# Substitutions in an antibody Fv modelled against an antibiotic biosynthesis monooxygenase

The binder, an antibody Fv, covered a largely nonpolar surface formed by helices, an adjoining loop and nearby strands of the target, an antibiotic biosynthesis monooxygenase from an Anaerolineales bacterium. Nothing was measured experimentally; all structures and binding effects were computational predictions.

Target sequence: MKNKHGGNVSATTIKRIGTMTAQPDKGDELAAFAREIIMPALQMAEGCLSCELLRSQSDPNTIMIIEHWTSEAHHQASVKHIRPEDIQRVMGLLAGAPAGDYYHSLTLFQADHAE

Starting Fv: VH: QVQLQESGPGLVKPSETLSLTCTVSGGSISIGSYSWGWIRQPPGKGLEWIGSISNSGRTNYNPSLKSRVTISVDTSKNQFSLKMNSMTAADTAVYYCARYGGSIRIDGYRGFVSFIDYWGQGTLVTVSS VL: QSALTQPPSVSGAPGQRVAISCTGSSADIGAGWFVHWYQQLPRTAPKLLIYGNDQRPSGVPDRFSGSQSGTSASLVITGLQPEDEADYFCQSLLFFVNIEVFGTGTKVTVL

Co-folded model of the target and the binder:
Amino acid sequence: MKNKHGGNVSATTIKRIGTMTAQPDKGDELAAFAREIIMPALQMAEGCLSCELLRSQSDPNTIMIIEHWTSEAHHQASVKHIRPEDIQRVMGLLAGAPAGDYYHSLTLFQADHAE
Amino acid sequence: QVQLQESGPGLVKPSETLSLTCTVSGGSISIGSYSWGWIRQPPGKGLEWIGSISNSGRTNYNPSLKSRVTISVDTSKNQFSLKMNSMTAADTAVYYCARYGGSIRIDGYRGFVSFIDYWGQGTLVTVSS
Amino acid sequence: QSALTQPPSVSGAPGQRVAISCTGSSADIGAGWFVHWYQQLPRTAPKLLIYGNDQRPSGVPDRFSGSQSGTSASLVITGLQPEDEADYFCQSLLFFVNIEVFGTGTKVTVL
Repeated sequence: MKNKHGGNVSATTIKRIGTMTAQPDKGDELAAFAREIIMPALQMAEGCLSCELLRSQSDPNTIMIIEHWTSEAHHQASVKHIRPEDIQRVMGLLAGAPAGDYYHSLTLFQADHAE
Repeated sequence: QVQLQESGPGLVKPSETLSLTCTVSGGSISIGSYSWGWIRQPPGKGLEWIGSISNSGRTNYNPSLKSRVTISVDTSKNQFSLKMNSMTAADTAVYYCARYGGSIRIDGYRGFVSFIDYWGQGTLVTVSS
Repeated sequence: QSALTQPPSVSGAPGQRVAISCTGSSADIGAGWFVHWYQQLPRTAPKLLIYGNDQRPSGVPDRFSGSQSGTSASLVITGLQPEDEADYFCQSLLFFVNIEVFGTGTKVTVL
């Protein structure tokens, strides 16, 4: 729903951009894990407004997830939808700690074409 | 064998900034996939994580302290540092530097996990009002 | 401020078994991921005792063992000895936000 200007409310929503890098030769497994486990969990999570899973073309072992949340707290709570054993499995695929940050959206353009 | 040694003032006045340095010996701070962190322990109380910095320069901070904490690394001196602004009596504690890292074998793979394998000996910082 | 919950104290006679629980919630912290344990002898820095739920570093006696199930982890000391009198802390990582969290700590007293 489009907000009226006058200082209201879309400034209270937030983007989360996270990256994960797999160990050598584990990129396909990480991507499958993200598609099959992480994305459904985010889809079920309260406050998730949109989510996109990306895979780096230059480094296929790296994925990125761009998420839009009603709040940081909603993002943090979303982990409850991922089983502890699945979290242990993904930590076994990674080359290092996940990275991520929260961003306020400053502007968004969408083209009118929808095909 | 890696060793960590804290250095800095033992006494800080209220509202001033704490500045601590951890010197790493027996290994290079820039080699491997380790993170370098700070933990504190008020007298007679438990451990509280302050934050960490990775070898790529990425920082993570305890949300309750984030607004007043900066962690940085100086690879040329093999050191990392803590700056904590606006000290109060509640910040009186033993401050430890630490190395986070390591891996565990999970189903034949090496999984990256975050545990502290080396601690400094700790330095007491008293905030005197 | 998130923390993993541990009992404040446990005690046992020499030779006995004691267990220390470490409990998080599935929504916040310690959701049964990887839990690590540290021993802190009086007036000393903590040292690593168990990592990755159940792995024992070189030099740690085999009377120390760890396990994890669900949102709970456990440190077990069998054959309790006087030198085991110390504070014990669990620790875990909140994966998606990269926050390290310690347990509230448990004092082990040897009777």

Residues were numbered sequentially along each chain, not by an antibody scheme. Initially, light-chain CDR-L3 placed Phe95 and Phe96 against hydrophobic target residues including Val79, Ile87 and Met91, while CDR-L1 lay over Pro84 and Gln88. Heavy-chain CDR-H3 reached target Gln23, Met91 and the loop around Gly96. Each mutant was built from, and compared with, the best design so far, called the incumbent.

## 1. Heavy-chain N60Q and light-chain V97L

Heavy-chain Asn60, in CDR-H2, had no stable target contact, while light-chain Val97, in CDR-L3, rested against target His75 and Gln76. Predicted binding after these substitutions was stronger, and the mutant became the incumbent.

Gln60 grazed target Ala99 and Gly100, Leu97 packed against Gln76 alone, and light-chain framework Gln68 lost its hydrogen bond to target Gln88. These contacts did not clearly explain the gain.

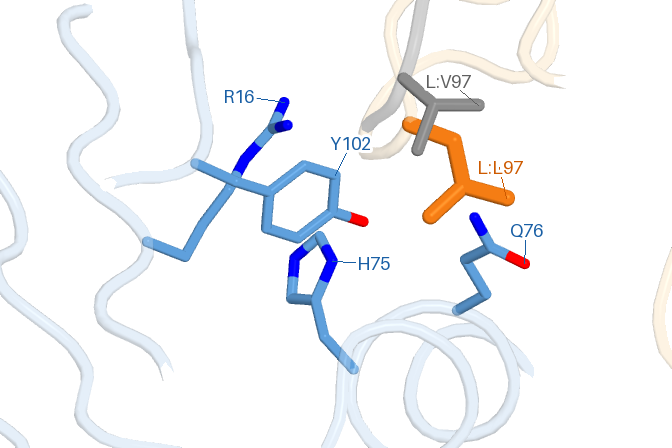
Light-chain V97L, with the old side chain gray, the new one orange, and target Arg16, His75, Gln76 and Tyr102 blue. The close-ups each come from a single predicted structure, whose polar contacts are dashed; the discussion ignores those that don't recur across predictions.

## 2. Heavy-chain R110Y and light-chain F95T

Heavy-chain Arg110, in CDR-H3, hydrogen-bonded through its backbone to target Gln23. Light-chain Phe95 sat among target Met20, Ile87, Val90, Met91, Leu94 and Pro98. In the calculations, the pair appeared to compromise binding severely, and it was discarded.

No reliable binding geometry emerged. Small, polar threonine may have covered the hydrophobic patch poorly, although its effect was not isolated.

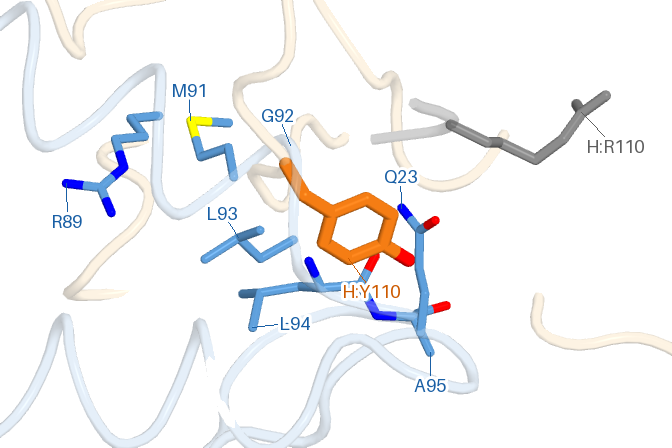
Heavy-chain R110Y beside target Gln23, Met91, Leu94 and Ala95.

## 3. Heavy-chain S33V and R110Y, light-chain L97N

Heavy-chain Ser33, in CDR-H1, brushed target Ala95, Arg110 held its backbone bond to Gln23, and light-chain Leu97 lay against target Gln76. Under these substitutions, modelled binding was far worse, and the incumbent stood.

The Fv could not be placed with confidence. Asparagine may have sacrificed leucine's nonpolar packing, but either heavy-chain change could also have contributed.

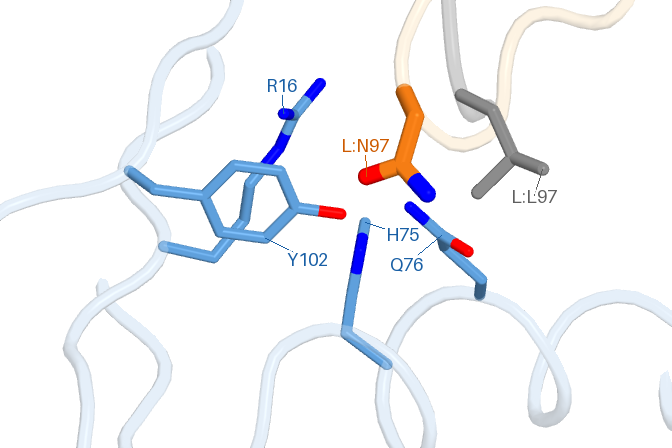
Light-chain L97N near target Arg16, His75, Gln76 and Tyr102.

## 4. Heavy-chain I106H and Y109W, light-chain L97N

Heavy-chain Ile106 and Tyr109, in CDR-H3, skimmed target Gln88 and Gly92 respectively, and light-chain Leu97 contacted target Gln76. The combination was expected to weaken binding greatly and was not kept.

The complex was too uncertain to assign contacts. A second large loss involving L97N strengthened the suspicion that a polar side chain was unsuitable there.

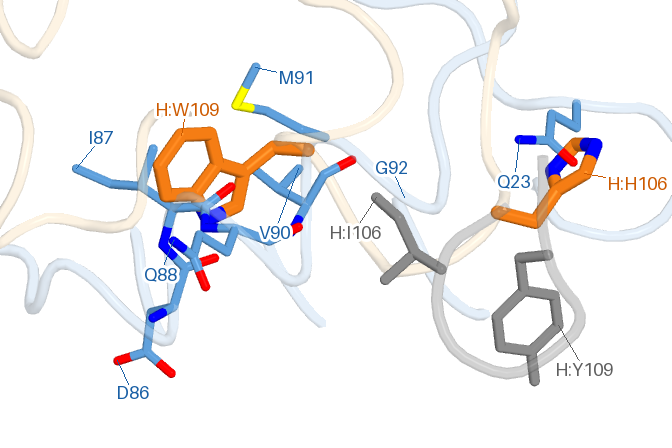
Heavy-chain Y109W and I106H with target Gln88, Met91 and Gly92.

## 5. Heavy-chain R110Y and F112N

Near the bond between heavy-chain Arg110 and target Gln23, heavy-chain Phe112 made a backbone-to-backbone hydrogen bond with target Met91 and covered Gly96, Ala97 and Pro98. The substitutions had essentially no net effect on predicted binding, so the incumbent remained.

The Fv shifted, leaving Tyr110 in light contact with target Gln23 and Leu94 through Gly96, and Asn112 grazing Ala97. Light-chain Phe34 lost its packing against target Gln88, and light-chain Asn98 its hydrogen bond to target Arg16. The contacts did not explain the neutral result, but R110Y was evidently tolerable in this setting.

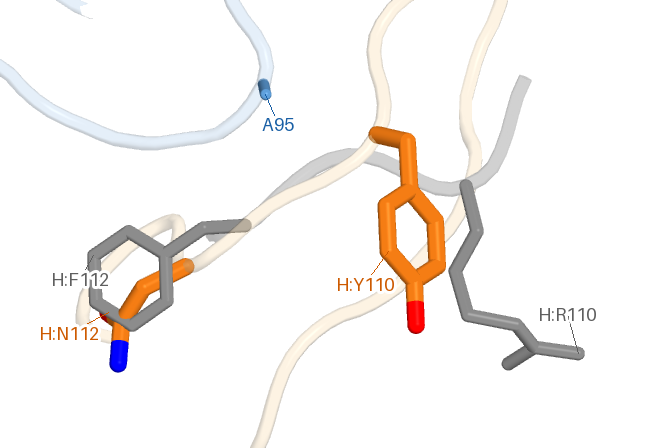
Heavy-chain F112N and R110Y near target Ala95.

## 6. Heavy-chain G111L and light-chain L97K

Heavy-chain Gly111, in CDR-H3, lay just within reach of target Gln23, Met91 and Gly92, while light-chain Leu97 met target Gln76. The mutant showed much poorer predicted binding and was dropped.

It had no dependable pose. Lysine would have brought a positive charge near target Arg16, a plausible penalty that could not be separated from G111L.

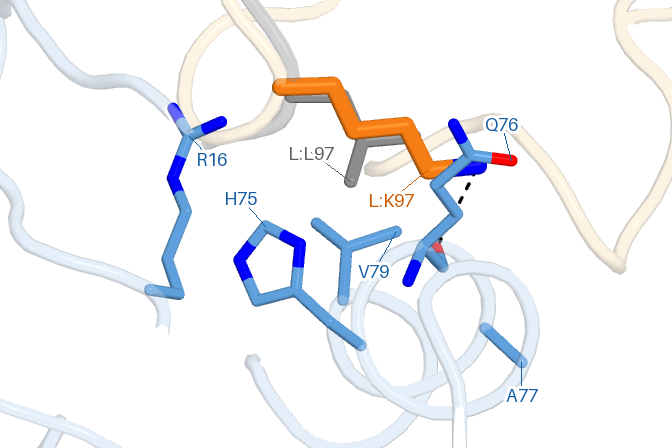
Light-chain L97K with target Arg16, Gln76 and Val79.

## 7. Light-chain D28L and G32T

In CDR-L1, light-chain Asp28 made glancing contact with target Val79 and Lys80, as did light-chain Gly32 with Pro84 and Gln88. Computed binding after the substitutions was about the same, and neither was retained.

Leu28 brushed target Val79, and Thr32 had no persistent contact. Both positions probably contributed little in this background.

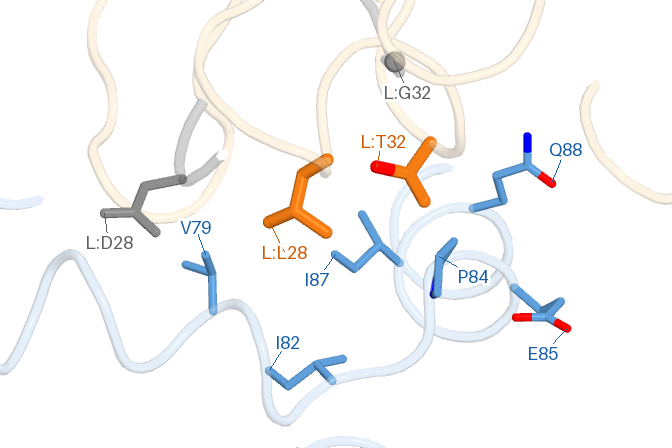
Light-chain D28L and G32T beside target Val79, Pro84 and Gln88.

## 8. Heavy-chain F112Y and light-chain F95L

Heavy-chain Phe112 bonded to the backbone of target Met91 and covered Gly96 through Pro98, while light-chain Phe95 occupied the neighbouring hydrophobic patch. In the model, the pair appeared to boost binding, and both were carried forward.

Tyr112 kept the backbone bond and the packing against target Gly96 and Ala97. Leu95 contacted only Met91 and Pro98, but light-chain Leu97 gained packing against target Val79. A smaller, still hydrophobic residue may have let CDR-L3 settle better, though the tyrosine could equally have mattered.

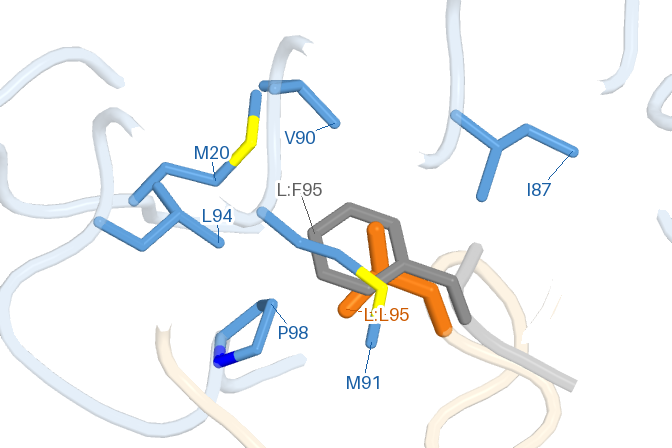
Light-chain F95L among target Met20, Ile87, Val90, Met91, Leu94 and Pro98.

## 9. Heavy-chain G111S, light-chain A31I and L95T

Heavy-chain Gly111 skirted target Gln23, Met91 and Gly92. Light-chain Ala31, in CDR-L1, grazed target Pro84 and Ile87, and Leu95 pressed against Met91 and Pro98. Under these changes, predicted binding was far worse, and the mutant was rejected.

No credible placement was obtained. As in mutant 2, threonine at light-chain position 95 accompanied the loss, suggesting a need for a larger nonpolar side chain.

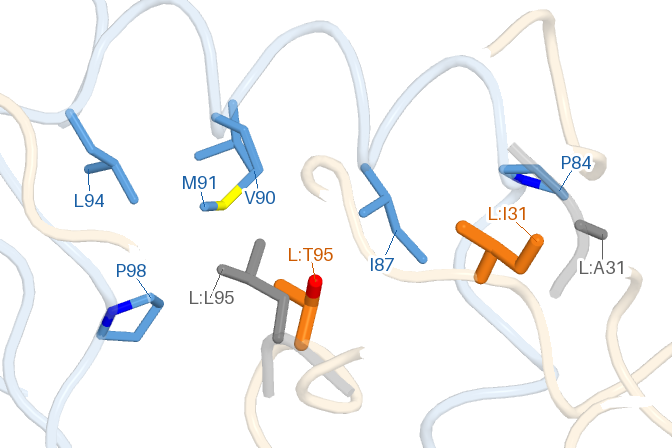
Light-chain L95T and A31I with target Pro84, Ile87, Met91 and Pro98.

## 10. Heavy-chain Y112F and light-chain F96I

Heavy-chain Tyr112 engaged target Met91, Gly96 and Ala97. Light-chain Phe96 bonded through its backbone to target Arg16 and nestled among Ile38, Val79, Ile82 and Ile87. The substitutions were expected to weaken binding sharply, leaving the incumbent in place.

The binding mode was unresolved. Because Phe112 had served in earlier incumbents, F96I was the likelier cause: shorter, branched isoleucine may not have filled the ring's space.

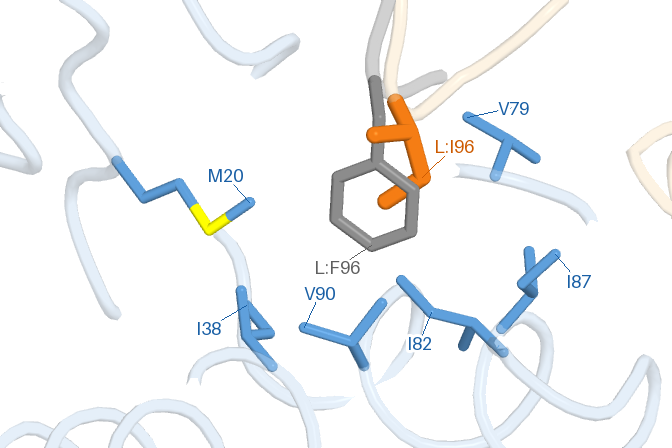
Light-chain F96I among target Ile38, Val79, Ile82 and Ile87.

## 11. Heavy-chain S33M, light-chain D28K and L97Y

Heavy-chain Ser33 brushed target Ala95, light-chain Asp28 now lacked a stable contact, and light-chain Leu97 rested on target Gln76 and Val79. The predicted effect was strongly unfavorable, and the changes were set aside.

No trustworthy contacts could be read. Tyrosine may have been too bulky for a site that accepted valine and leucine, but it was not tested alone.

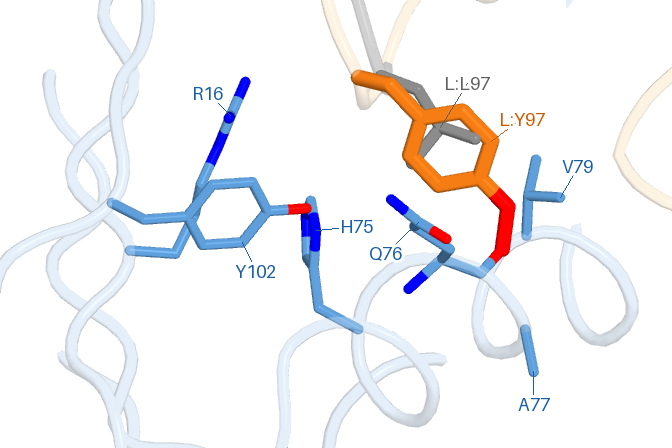
Light-chain L97Y near target Arg16, His75, Gln76 and Val79.

## 12. Heavy-chain R110I and Y112K, light-chain N98P

Heavy-chain Arg110 and Tyr112 made backbone bonds to target Gln23 and Met91 respectively, with the ring over Gly96 and Ala97. Light-chain Asn98, in CDR-L3, hydrogen-bonded to target Arg16 and the backbones of Pro98 and Gly100, and lay against Ala99. The mutant showed far poorer computed binding and was not adopted.

Its position on the target was uncertain. Proline may have distorted CDR-L3, or lysine may have matched the nonpolar target loop badly.

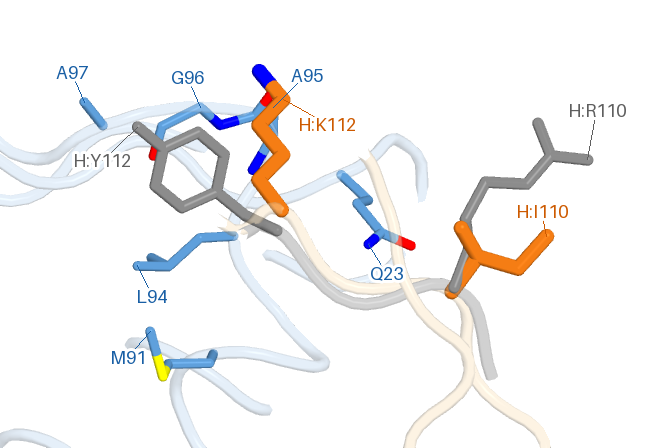
Heavy-chain Y112K and R110I with target Gln23, Met91, Gly96 and Ala97.

## 13. Heavy-chain S33I and Y109R, light-chain L95Y

Heavy-chain Ser33 grazed target Ala95, heavy-chain Tyr109 now leaned on target Lys26, and light-chain Leu95 contacted target Met91 and Pro98. In the calculations, the combination appeared to compromise binding, and the incumbent held.

Ile33 still only grazed Ala95, Arg109 formed a salt bridge with target Glu29, and Tyr95 added target Leu94. Heavy-chain Ile106 and light-chain Phe96 gained packing against target Met91 and Val90 respectively. These additions did not explain the decline; burial of the tyrosine hydroxyl was one possible cost.

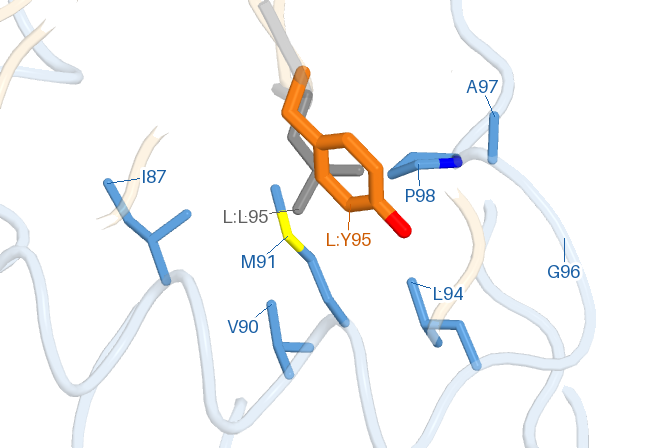
Light-chain L95Y beside target Met91, Leu94 and Pro98.

## 14. Heavy-chain Q60N and G111F, light-chain N98I

Heavy-chain Gln60 now bonded to the backbone of target Gly100, while heavy-chain Gly111 scarcely reached Gln23, Met91 and Gly92. Light-chain Asn98 hydrogen-bonded to target Arg16, Pro98 and Gly100 and contacted Ala99. Under these substitutions, predicted binding was far better, and the mutant became the incumbent.

Asn60 merely brushed target Gly100, Phe111 spread over Gln88, Met91 and Gly92, and Ile98 packed against Pro98 and Ala99. Light-chain Leu95 also gained target Ile87 and Leu94. New nonpolar packing probably outweighed the lost hydrogen bonds, although no substitution could be credited alone. A flat ring at position 111 may have suited the helix better than leucine or serine, but both had been tested alongside other suspect changes.

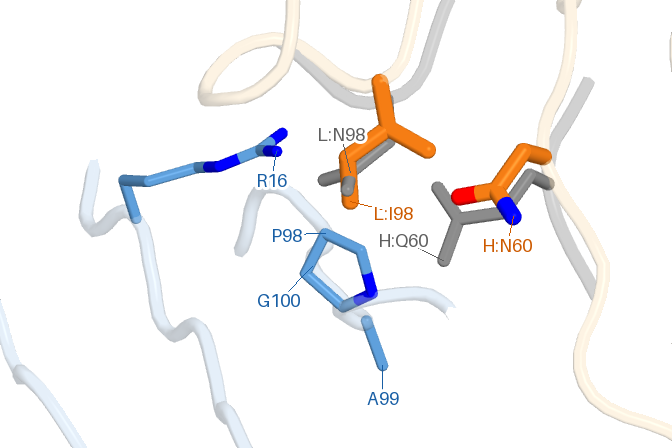
Light-chain N98I and heavy-chain Q60N with target Arg16, Pro98, Ala99 and Gly100.

## 15. Heavy-chain R58N and F115Y, light-chain A31F

Heavy-chain Arg58, in CDR-H2, bonded to the backbone of target Ala97 and lay against Ala99. Neither heavy-chain Phe115, in CDR-H3, nor light-chain Ala31 touched the target consistently. The substitutions were expected to improve binding and were kept.

Asn58 retained the Ala99 packing without the hydrogen bond, Tyr115 made no stable contact, and Phe31 skimmed target Pro84 and Ile87. These small differences left the gain unexplained.

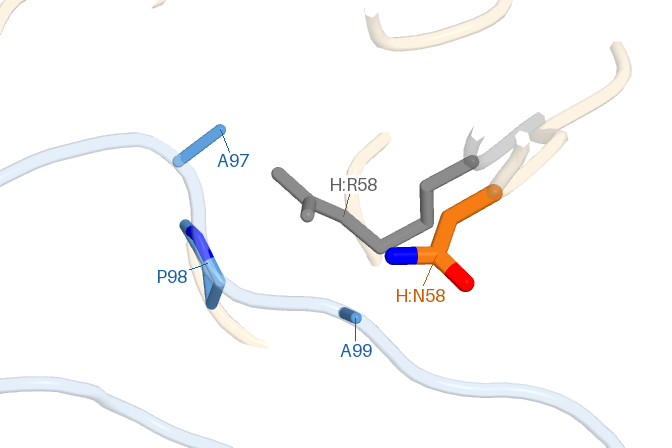
Heavy-chain R58N beside target Ala97, Pro98 and Ala99.

## The resulting design and the target's preferences

Mutant 15 was the best overall, with a confidently modelled interface and far better predicted binding than the starting Fv. It carried heavy-chain R58N, G111F, F112Y and F115Y and light-chain A31F, F95L, V97L and N98I; heavy-chain position 60 had returned to asparagine.

Final Fv: VH: QVQLQESGPGLVKPSETLSLTCTVSGGSISIGSYSWGWIRQPPGKGLEWIGSISNSGNTNYNPSLKSRVTISVDTSKNQFSLKMNSMTAADTAVYYCARYGGSIRIDGYRFYVSYIDYWGQGTLVTVSS VL: QSALTQPPSVSGAPGQRVAISCTGSSADIGFGWFVHWYQQLPRTAPKLLIYGNDQRPSGVPDRFSGSQSGTSASLVITGLQPEDEADYFCQSLLLFLIIEVFGTGTKVTVL

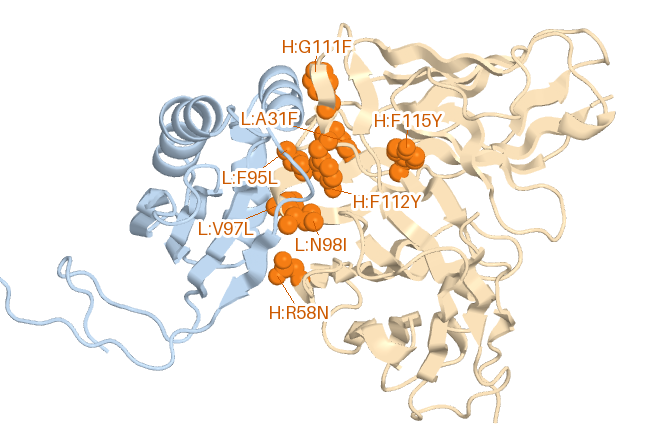
The final complex, with the target pale blue, the binder pale orange and side chains differing from the start as orange spheres.

Because substitutions were always combined, preferences at single positions remained inferences. The predictions favored a hydrophobic light-chain CDR-L3: leucine at 95 against target Ile87, Met91, Leu94 and Pro98; phenylalanine at 96 among Met20, Ile38, Ile82 and Ile87; leucine at 97 on Gln76 and Val79; and isoleucine at 98 on Pro98 and Ala99. Light-chain Trp33 and Phe34, never varied, covered target Pro84, Gln88 and Met91.

In the heavy chain, the predictions favored aromatic rings at 111 and 112, over the target's Gln88 to Gly92 helical face and Leu94 to Pro98 loop. Backbone hydrogen bonds complemented this packing, joining heavy-chain 110 and 112 to target Gln23 and Met91, and light-chain 32 and 96 to target Gln88 and Arg16.

The predictions disfavored combinations with threonine or tyrosine at light-chain 95, isoleucine at 96, asparagine, lysine or tyrosine at 97, or proline at 98. Overall, they favored well-fitted nonpolar coverage around target Met91 and Pro98 over additional side-chain hydrogen bonds or a peripheral salt bridge.